Interviewer: The target is a copper chaperone from Anaerolineae, perhaps just one domain of it. What chemical problem does this site pose for a binder?

Designer: It mixes two surfaces. A greasy patch of proline, leucine, alanine, valine and tryptophan wants to be covered by a snug nonpolar face. Around it sit charged side chains, mostly arginine and lysine with one glutamate, which want partners of opposite charge or at least polar company. A binder has to satisfy both with one small set of residues. Everything we say about structures and outcomes comes from computation, not from measurement.

Interviewer: Here are the sequences we start from.
Target: MRTVNWVVPDFHCHHCLSRITEALRDIKGVRLLRSDPTTHTLTIEGSGPEVLAFAKRHLAQAGYPVQSNHNFE
Starting binder, a minibinder of 89 residues: SEERERARRRFIRQFRRFLRELRRLRRELRRKGGASARLESRFETLIDYVELSMEFVQEDEDFDEERVERIIRSIRAMIRELRNIVRSQ

Predicted structure:
């Protein structure tokens, strides 16, 4: 299990959490551990990088794209 | 250990090669006009998978080399499938 801290710029308030949790519900091996709308961050636990990639994609499709990781440029 | 750090560098180089190939194939697909929403999503997911895999290898002092090798084989197979689709457009 690995934990990521993702910045989701469109996550501004706790009203968004139902959509975010619904976007992640069907992905086995992923769960939301913590959220902070003031920093626009989600703390997500995943079993590996593949399921976390699916999670990132599902969030984007729900309107909550994760900010790009520019360390790979 | 030095041996582990050499392996880490080799894996990171491989992941960077995968990213370059995926970006090139996606550009070629878009130029050919074959990019459906589903196919764009497959590229985006695989790019994220490569980036997250690379991040984990960079950050984990004790990464499992055998697991990383399995991930690389899986990504290579997925790139092969996408390459075949792009060529068929």
């Amino acid at each position: 299990m690995r934990t990521v801290n993702w910045v989701v710029p469109d996550f501004h308030c706790h009203h968004c959490l139902s959509r975010i949790t619904e976007a992640l519900r069907d992905i086995k091996g992923v769960r939301l551990l913590r959220s902070d709308p003031t920093t626009h961050t989600l703390t997500i636990e995943g079993s590996g990088p593949e399921v976390l990639a699916f999670a990132k994609r599902h969030l984007a499709q729900a309107g909550y794209p994760v900010q790009s990781n520019h360390n790979f440029e | 250990s030095e041996e582990r750090e050499r392996a880490r560098r080799r894996f990171i180089r491989q992941f960077r090669r995968f990213l370059r190939e995926l970006r090139r194939l996606r550009r070629e697909l878009r130029r050919k006009g074959g990019a459906s929403a589903r196919l764009e999503s497959r590229f985006e997911t695989l790019i994220d998978y490569v980036e997250l895999s690379m991040e984990f290898v960079q950050e984990d002092e004790d990464f499992d080399e055998e697991r990383v090798e399995r991930i690389i084989r899986s990504i290579r197979a997925m790139i092969r499938e996408l390459r075949n689709i792009v060529r068929s457009q």
How does that binder meet the target?

Designer: Mostly through its second helix. The binder's Leu52 and Phe56 cover the greasy patch: Leu52 lies against the target's Trp6, Pro49, Leu52 and Ala53, and Phe56 against Arg2, Val4, Pro49 and Leu52. The binder's Tyr49 rests on Pro49 and Glu50. At the edges, Glu44 pairs with the target's Arg57 and Asp60 with Arg2, while Arg67, on the third helix, hydrogen-bonds to the backbone of Ser47. This is our first reference.

Interviewer: Should a mutant with Glu44 to Pro, Ser53 to Ala, Glu55 to Leu and Gln58 to Asn go into the affinity-maturation round?

Designer: No; it is predicted to bind far worse than the reference, which stays. In the reference, Glu44 holds the target's Arg57 by contact and charge, and Ser53 touches Pro49; Glu55 and Gln58 only graze Asn69 and Phe72. The model finds no trustworthy placement for the mutant. Proline tends to disrupt helices and cannot replace glutamate's charge, which may contribute, but four substitutions arrive together.

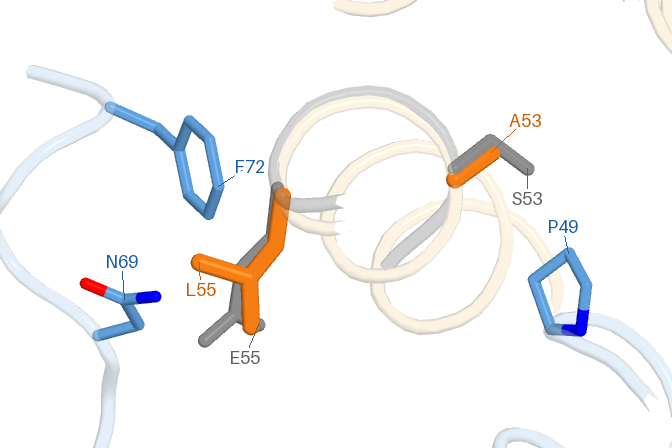
Ser53 to Ala and Glu55 to Leu laid onto the earlier design's pose, near target residues Pro49, Asn69 and Phe72; old side chains are gray, new ones orange and the target's blue. Here and below, any dashes link polar atoms that lie close in one sampled model; the discussion ignores those that don't recur across predictions.

Interviewer: If Tyr49 to Phe and Phe56 to Tyr were made together, would the mutant lose its grip on the target?

Designer: Yes, by a wide margin in the prediction, so the reference is kept. Tyr49 sits on the target's Pro49 and Glu50, and Phe56 on Arg2, Val4, Pro49 and Leu52. With the hydroxyl removed at one position and added at the other, the predicted complex is no longer reliable. A polar group within Phe56's greasy surroundings is a plausible culprit, though the pair can't be separated.

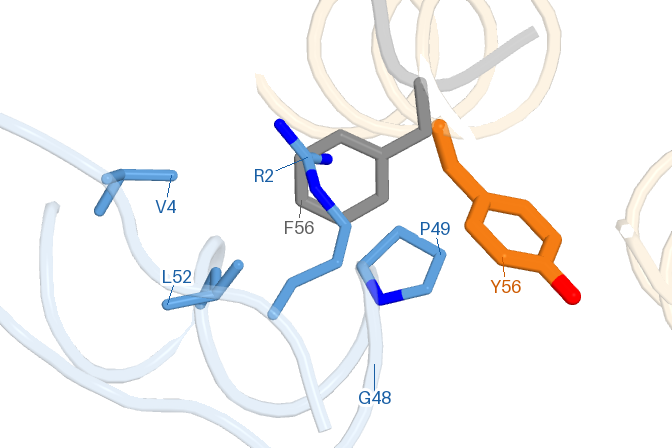
Phe56 to Tyr, with target residues Arg2, Val4, Gly48, Pro49 and Leu52.

Interviewer: Is the mutant with Leu52 to Val, Met54 to Gln, Glu55 to Arg and Asp60 to Ser predicted to strengthen or weaken binding?

Designer: To weaken it greatly; we keep the reference. Leu52 covers the target's Trp6, Pro49, Leu52 and Ala53, Met54 touches Phe72, and Asp60 forms a salt bridge with Arg2. Glu55 merely grazes Asn69. No dependable pose survives the changes. Valine is smaller than leucine and serine has no charge to offer Arg2, so both greasy cover and charge pairing probably suffer.

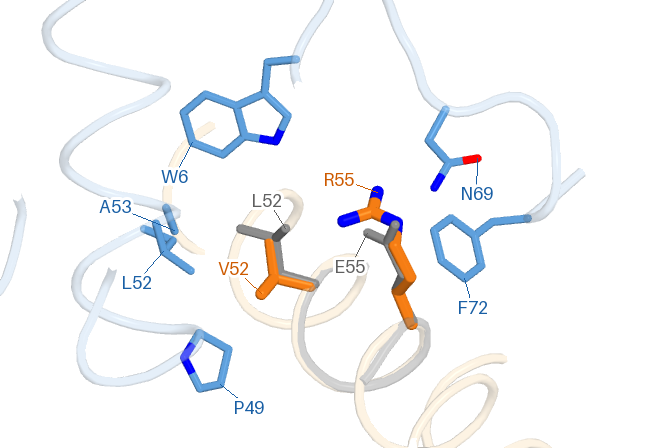
Leu52 to Val and Glu55 to Arg laid onto the earlier design's pose, with target residues Trp6, Pro49, Leu52, Ala53, Asn69 and Phe72.

Interviewer: Do Glu55 to Ser and Asp60 to Glu undermine what the reference already does well?

Designer: Yes, severely, according to the prediction, and the reference is unchanged. Glu55 has only a glancing contact with the target's Asn69, while Asp60 pairs with Arg2. Glutamate keeps the negative charge at 60 but is longer, yet the model can't place this mutant with confidence. The contacts don't explain so large a drop.

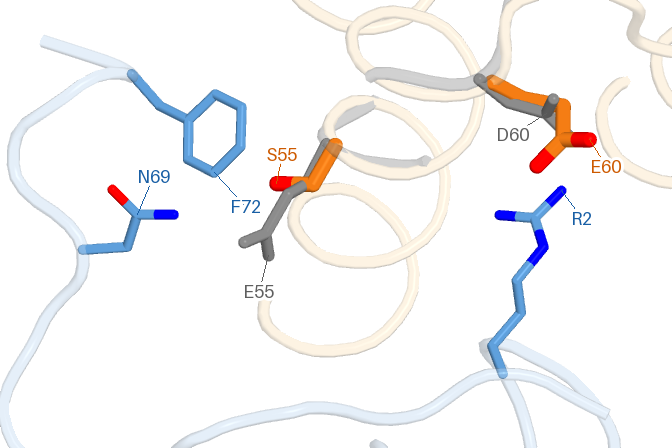
Asp60 to Glu and Glu55 to Ser laid onto the earlier design's pose, with target residues Arg2, Asn69 and Phe72.

Interviewer: Should Arg23 to Gln with Ser41 to Asn go into the affinity-maturation round?

Designer: Yes; the mutant is predicted to bind better, and it becomes the reference. Ser41 only skims the target's Arg57 and Gln61, whereas Asn41 hydrogen-bonds to Gln61. Residue 23 has no steady contact with the target before or after. Glu44 loses its salt bridge with Arg57, so there is a cost as well. Asparagine's larger polar side chain probably helps at 41, but the substitutions weren't tested apart.

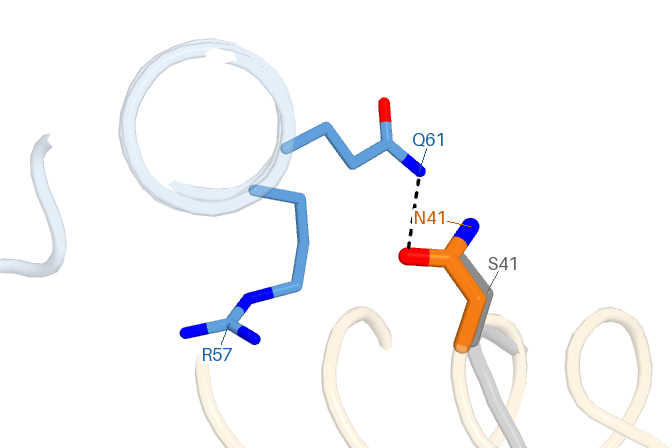
Ser41 to Asn, with target residues Arg57 and Gln61.

Interviewer: If Asp48 to Leu, Leu52 to Phe, Ser53 to Asn and Glu55 to Met were made, would the mutant lose its grip?

Designer: Yes, heavily, by the model's estimate, so the Gln23 and Asn41 design remains the reference. There, Asp48 touches the target's Ala53 and Lys56, Leu52 covers Pro49, Leu52 and Ala53, Ser53 meets Pro49, and Glu55 brushes Arg2. The mutant has no convincing pose. Phenylalanine may be too bulky for the space leucine fills, but any of the four could matter.

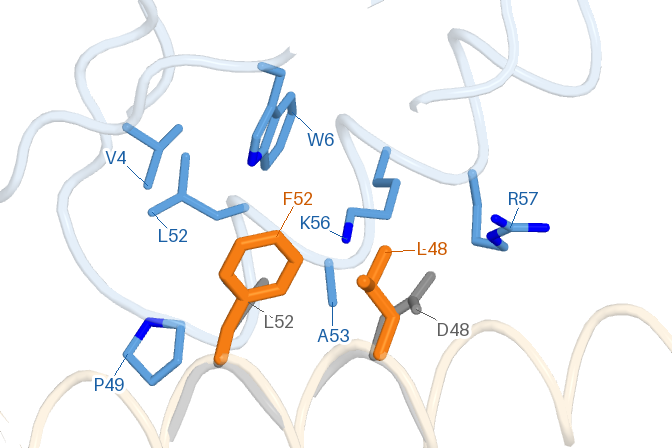
Leu52 to Phe and Asp48 to Leu laid onto the earlier design's pose, with target residues Val4, Trp6, Pro49, Leu52, Ala53, Lys56 and Arg57.

Interviewer: Is the mutant with Tyr49 to His and Phe56 to Leu predicted to strengthen or weaken binding?

Designer: To weaken it, again by a large amount; the reference holds. Tyr49 lies on the target's Pro49 and Glu50, and Phe56 spans Arg2, Val4, Pro49 and Leu52. Both replacements are smaller, so they probably cover less of that surface. The predicted placement can't be trusted, and the two effects stay entangled.

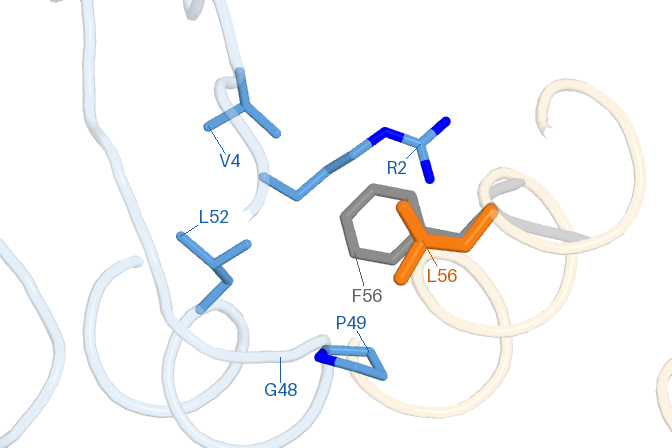
Phe56 to Leu laid onto the earlier design's pose, with target residues Arg2, Val4, Gly48, Pro49 and Leu52.

Interviewer: Do Leu52 to His and Ser53 to Phe undermine what the reference does well?

Designer: Yes, and the predicted loss is large; nothing is carried forward. Leu52 covers the target's Pro49, Leu52 and Ala53, with Ser53 beside it on Pro49. Histidine is more polar than leucine, and phenylalanine is much larger than serine, so a poor match on both counts seems likely. The model offers no firm pose to show which matters more.

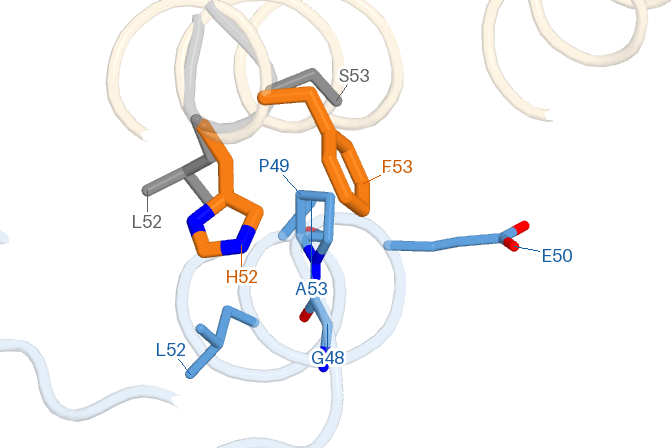
Leu52 to His and Ser53 to Phe laid onto the earlier design's pose, with target residues Gly48, Pro49, Glu50, Leu52 and Ala53.

Interviewer: Should Phe56 to Trp with Glu59 to Gln go into the affinity-maturation round?

Designer: No; binding is predicted to be far weaker, and the reference stays. This time the pose is clear enough to read. Trp56 still covers the target's Arg2, Pro49 and Leu52, adds Gly48, and gains a hydrogen bond from its backbone to Arg2, but it loses Val4. Gln59 replaces a salt bridge to Arg2 with a hydrogen bond. Tryptophan's extra size and glutamine's missing charge may both hurt.

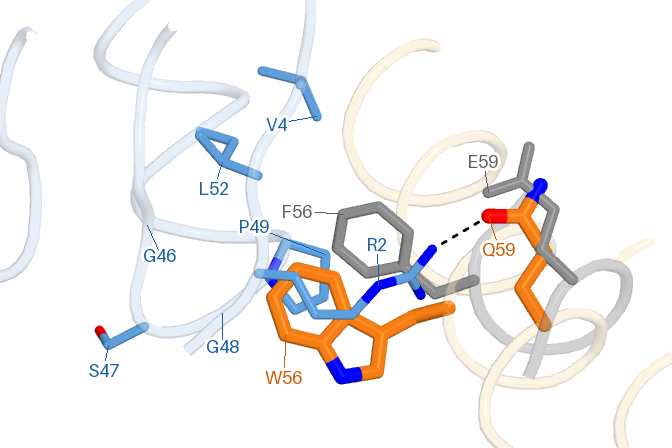
Phe56 to Trp and Glu59 to Gln, with target residues Arg2, Val4, Gly46, Ser47, Gly48, Pro49 and Leu52.

Interviewer: If Asp48 to Ala and Met78 to Lys were made, would the mutant lose its grip on the target?

Designer: No, its grip is predicted to tighten, and it becomes the new reference. Asp48 touches the target's Ala53 and Lys56; Ala48 keeps only Ala53. On the third helix, Met78 barely reaches Glu50, while Lys78 forms a salt bridge with it. That pairing of opposite charges is a likely source of the gain, though the two substitutions come as a pair.

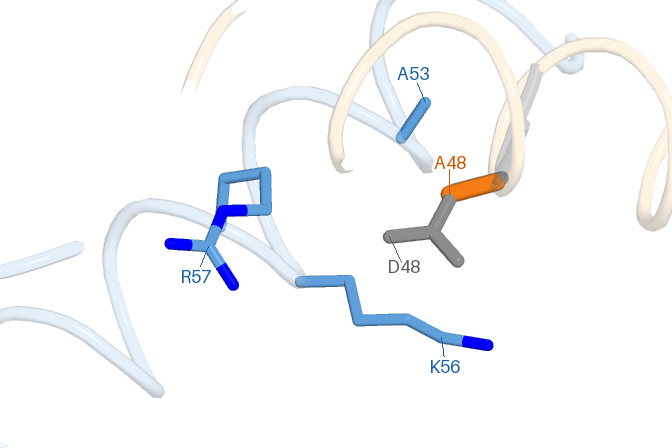
Asp48 to Ala, with target residues Ala53, Lys56 and Arg57.

Interviewer: Is the mutant with Glu44 to Leu and Leu52 to Ile predicted to strengthen or weaken binding?

Designer: To weaken it markedly, so the reference is retained. Glu44 rests on the target's Arg57, but Leu44 has no steady contact here. Ile52 keeps Pro49, Leu52 and Ala53 and loses Trp6. Elsewhere, Ser53 drops Pro49, and Phe56 drops Val4 and Leu52. New contacts from Asn41 and Thr45 to Arg57, and from Ala48 to Lys56, don't make up for it. Isoleucine's different shape may fit the greasy patch less well.

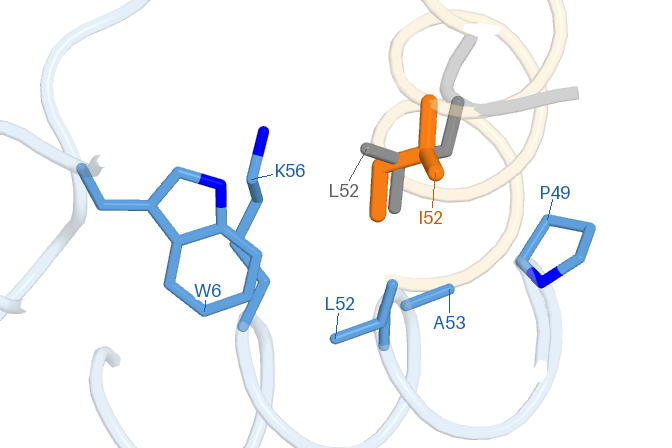
Leu52 to Ile, with target residues Trp6, Pro49, Leu52, Ala53 and Lys56.

Interviewer: Do Tyr49 to Asn, Leu52 to Val, Ser53 to Tyr and Phe56 to Ile undermine what the reference does well?

Designer: Yes, profoundly, in the model's view; the reference is untouched. Together these four residues cover the target's Pro49 and much around it, from Arg2, Val4 and Trp6 to Glu50, Leu52 and Ala53. Three of them shrink and Ser53 grows, which probably spoils the fit. No credible pose remains, and blame can't be divided.

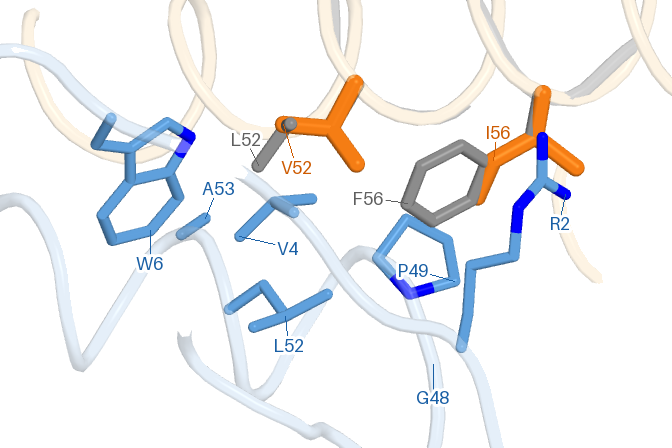
Phe56 to Ile and Leu52 to Val laid onto the earlier design's pose, with target residues Arg2, Val4, Trp6, Gly48, Pro49, Leu52 and Ala53.

Interviewer: Should Glu44 to Leu with Phe56 to Leu go into the affinity-maturation round?

Designer: No; the prediction is much weaker binding, and we stay with the reference. Glu44 touches the target's Arg57, and Phe56 covers Arg2, Val4, Pro49 and Leu52. The smaller leucine at 56 probably leaves some of that surface open. The mutant's placement is uncertain, so the part played by Leu44 is unknown.

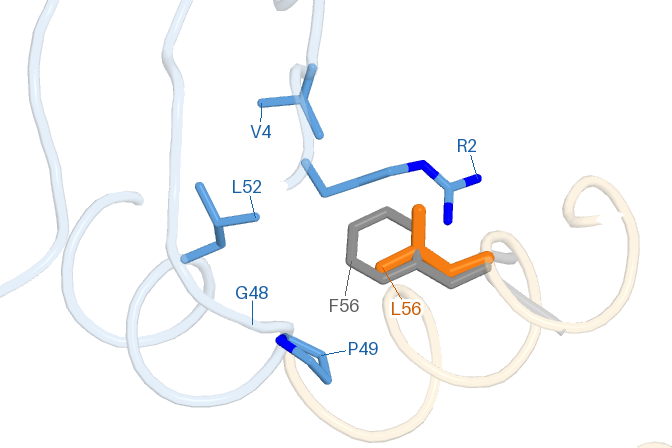
Phe56 to Leu laid onto the earlier design's pose, with target residues Arg2, Val4, Gly48, Pro49 and Leu52.

Interviewer: If Thr45 to Arg and Arg67 to Asp were made, would the mutant lose its grip?

Designer: Yes, very substantially by prediction, and the reference stands. Thr45 sits against the target's Phe54 and Arg57, and Arg67's side chain hydrogen-bonds to the backbone of Ser47. Arg45 would bring positive charge towards Arg57, and Asp67 is too short to replace arginine easily. Either could explain the unreliable pose.

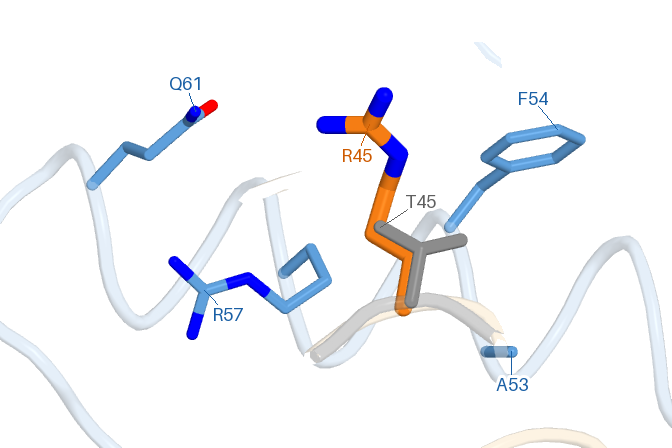
Thr45 to Arg laid onto the earlier design's pose, with target residues Ala53, Phe54, Arg57 and Gln61.

Interviewer: Is the mutant with Phe11 to Leu, Glu44 to Leu, Ser74 to Asp and Glu81 to Gly predicted to strengthen or weaken binding?

Designer: To strengthen it, and it takes over as the reference. Leu44 still packs against the target's Arg57, as Glu44 does. Ser74 hardly meets Glu50, and Asp74 places a like charge near it, which looks unhelpful. Residues 11 and 81 have no steady contact either way. The contacts don't account for the improvement, so no single substitution earns the credit.

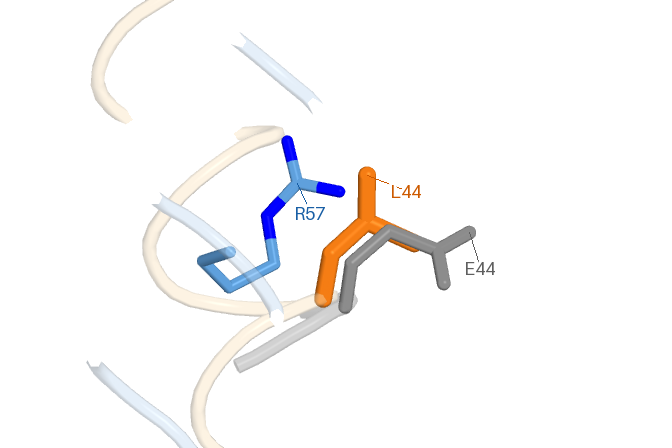
Glu44 to Leu, with target residue Arg57.

Interviewer: Do Thr45 to Ile and Glu51 to Pro undermine what the reference does well?

Designer: Yes, with a large predicted loss, so the reference is kept. Ile45 holds the same target residues as Thr45, Phe54 and Arg57. Pro51 loses a faint touch on Phe72. Asn41 gains Arg57 and Phe56 gains Gly48, but Leu52 lets go of Trp6 and Phe56 of Val4. Proline within a helix may be what disturbs those neighbors.

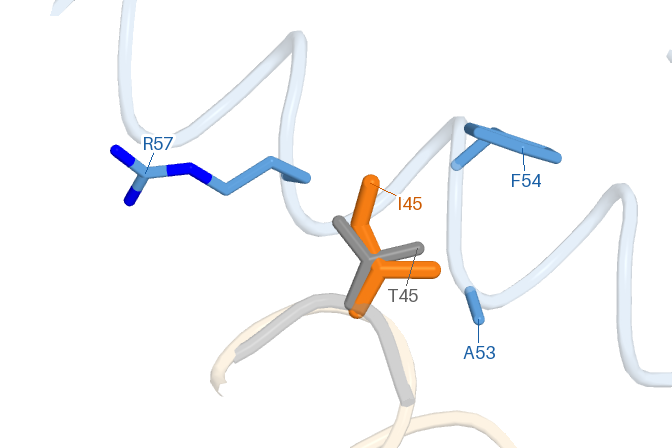
Thr45 to Ile, with target residues Ala53, Phe54 and Arg57.

Interviewer: Which design leads overall?

Designer: The one carrying Leu11, Gln23, Asn41, Leu44, Ala48, Asp74, Lys78 and Gly81, predicted to bind far better than the starting binder.
Best design: SEERERARRRLIRQFRRFLRELQRLRRELRRKGGASARLENRFLTLIAYVELSMEFVQEDEDFDEERVERIIRDIRAKIRGLRNIVRSQ

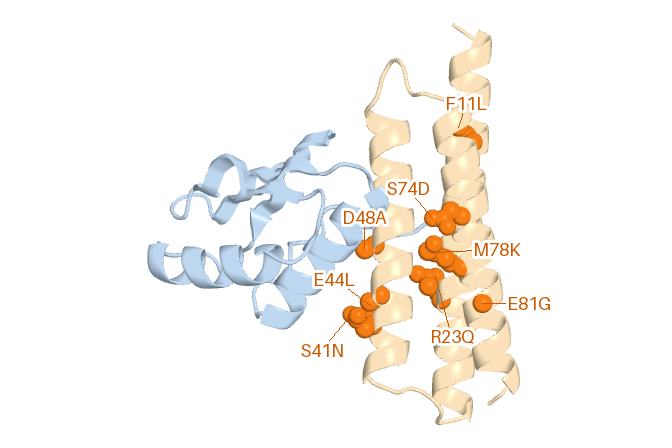
The whole final complex, with the target pale blue, the binder pale orange, and side chains that differ from the start shown as orange spheres.

Interviewer: So what does this target want from a binder?

Designer: The predictions favor keeping Leu52 and Phe56 on the greasy patch. Valine, isoleucine, phenylalanine and histidine all accompany large losses at 52, as do tyrosine, leucine, isoleucine and tryptophan at 56, though always alongside other substitutions. Tyr49 and the small Ser53 beside them also look worth keeping, with the same caution.

At the rim, charge and polarity matter. Glu59 and Asp60 both pair with the target's Arg2, Arg67 reaches the backbone of Ser47, and Lys78 answers Glu50. Asn41 suits Arg57 and Gln61. Position 48 accepts a small alanine, and 44 can take leucine in the right company, since Leu44 appears in both weaker and stronger mutants.

What to avoid, on this evidence, is reshaping the greasy core, putting proline into the second helix, or placing positive charge beside Arg57. Each of those warnings rests on combined substitutions, so they are strong hints rather than isolated effects.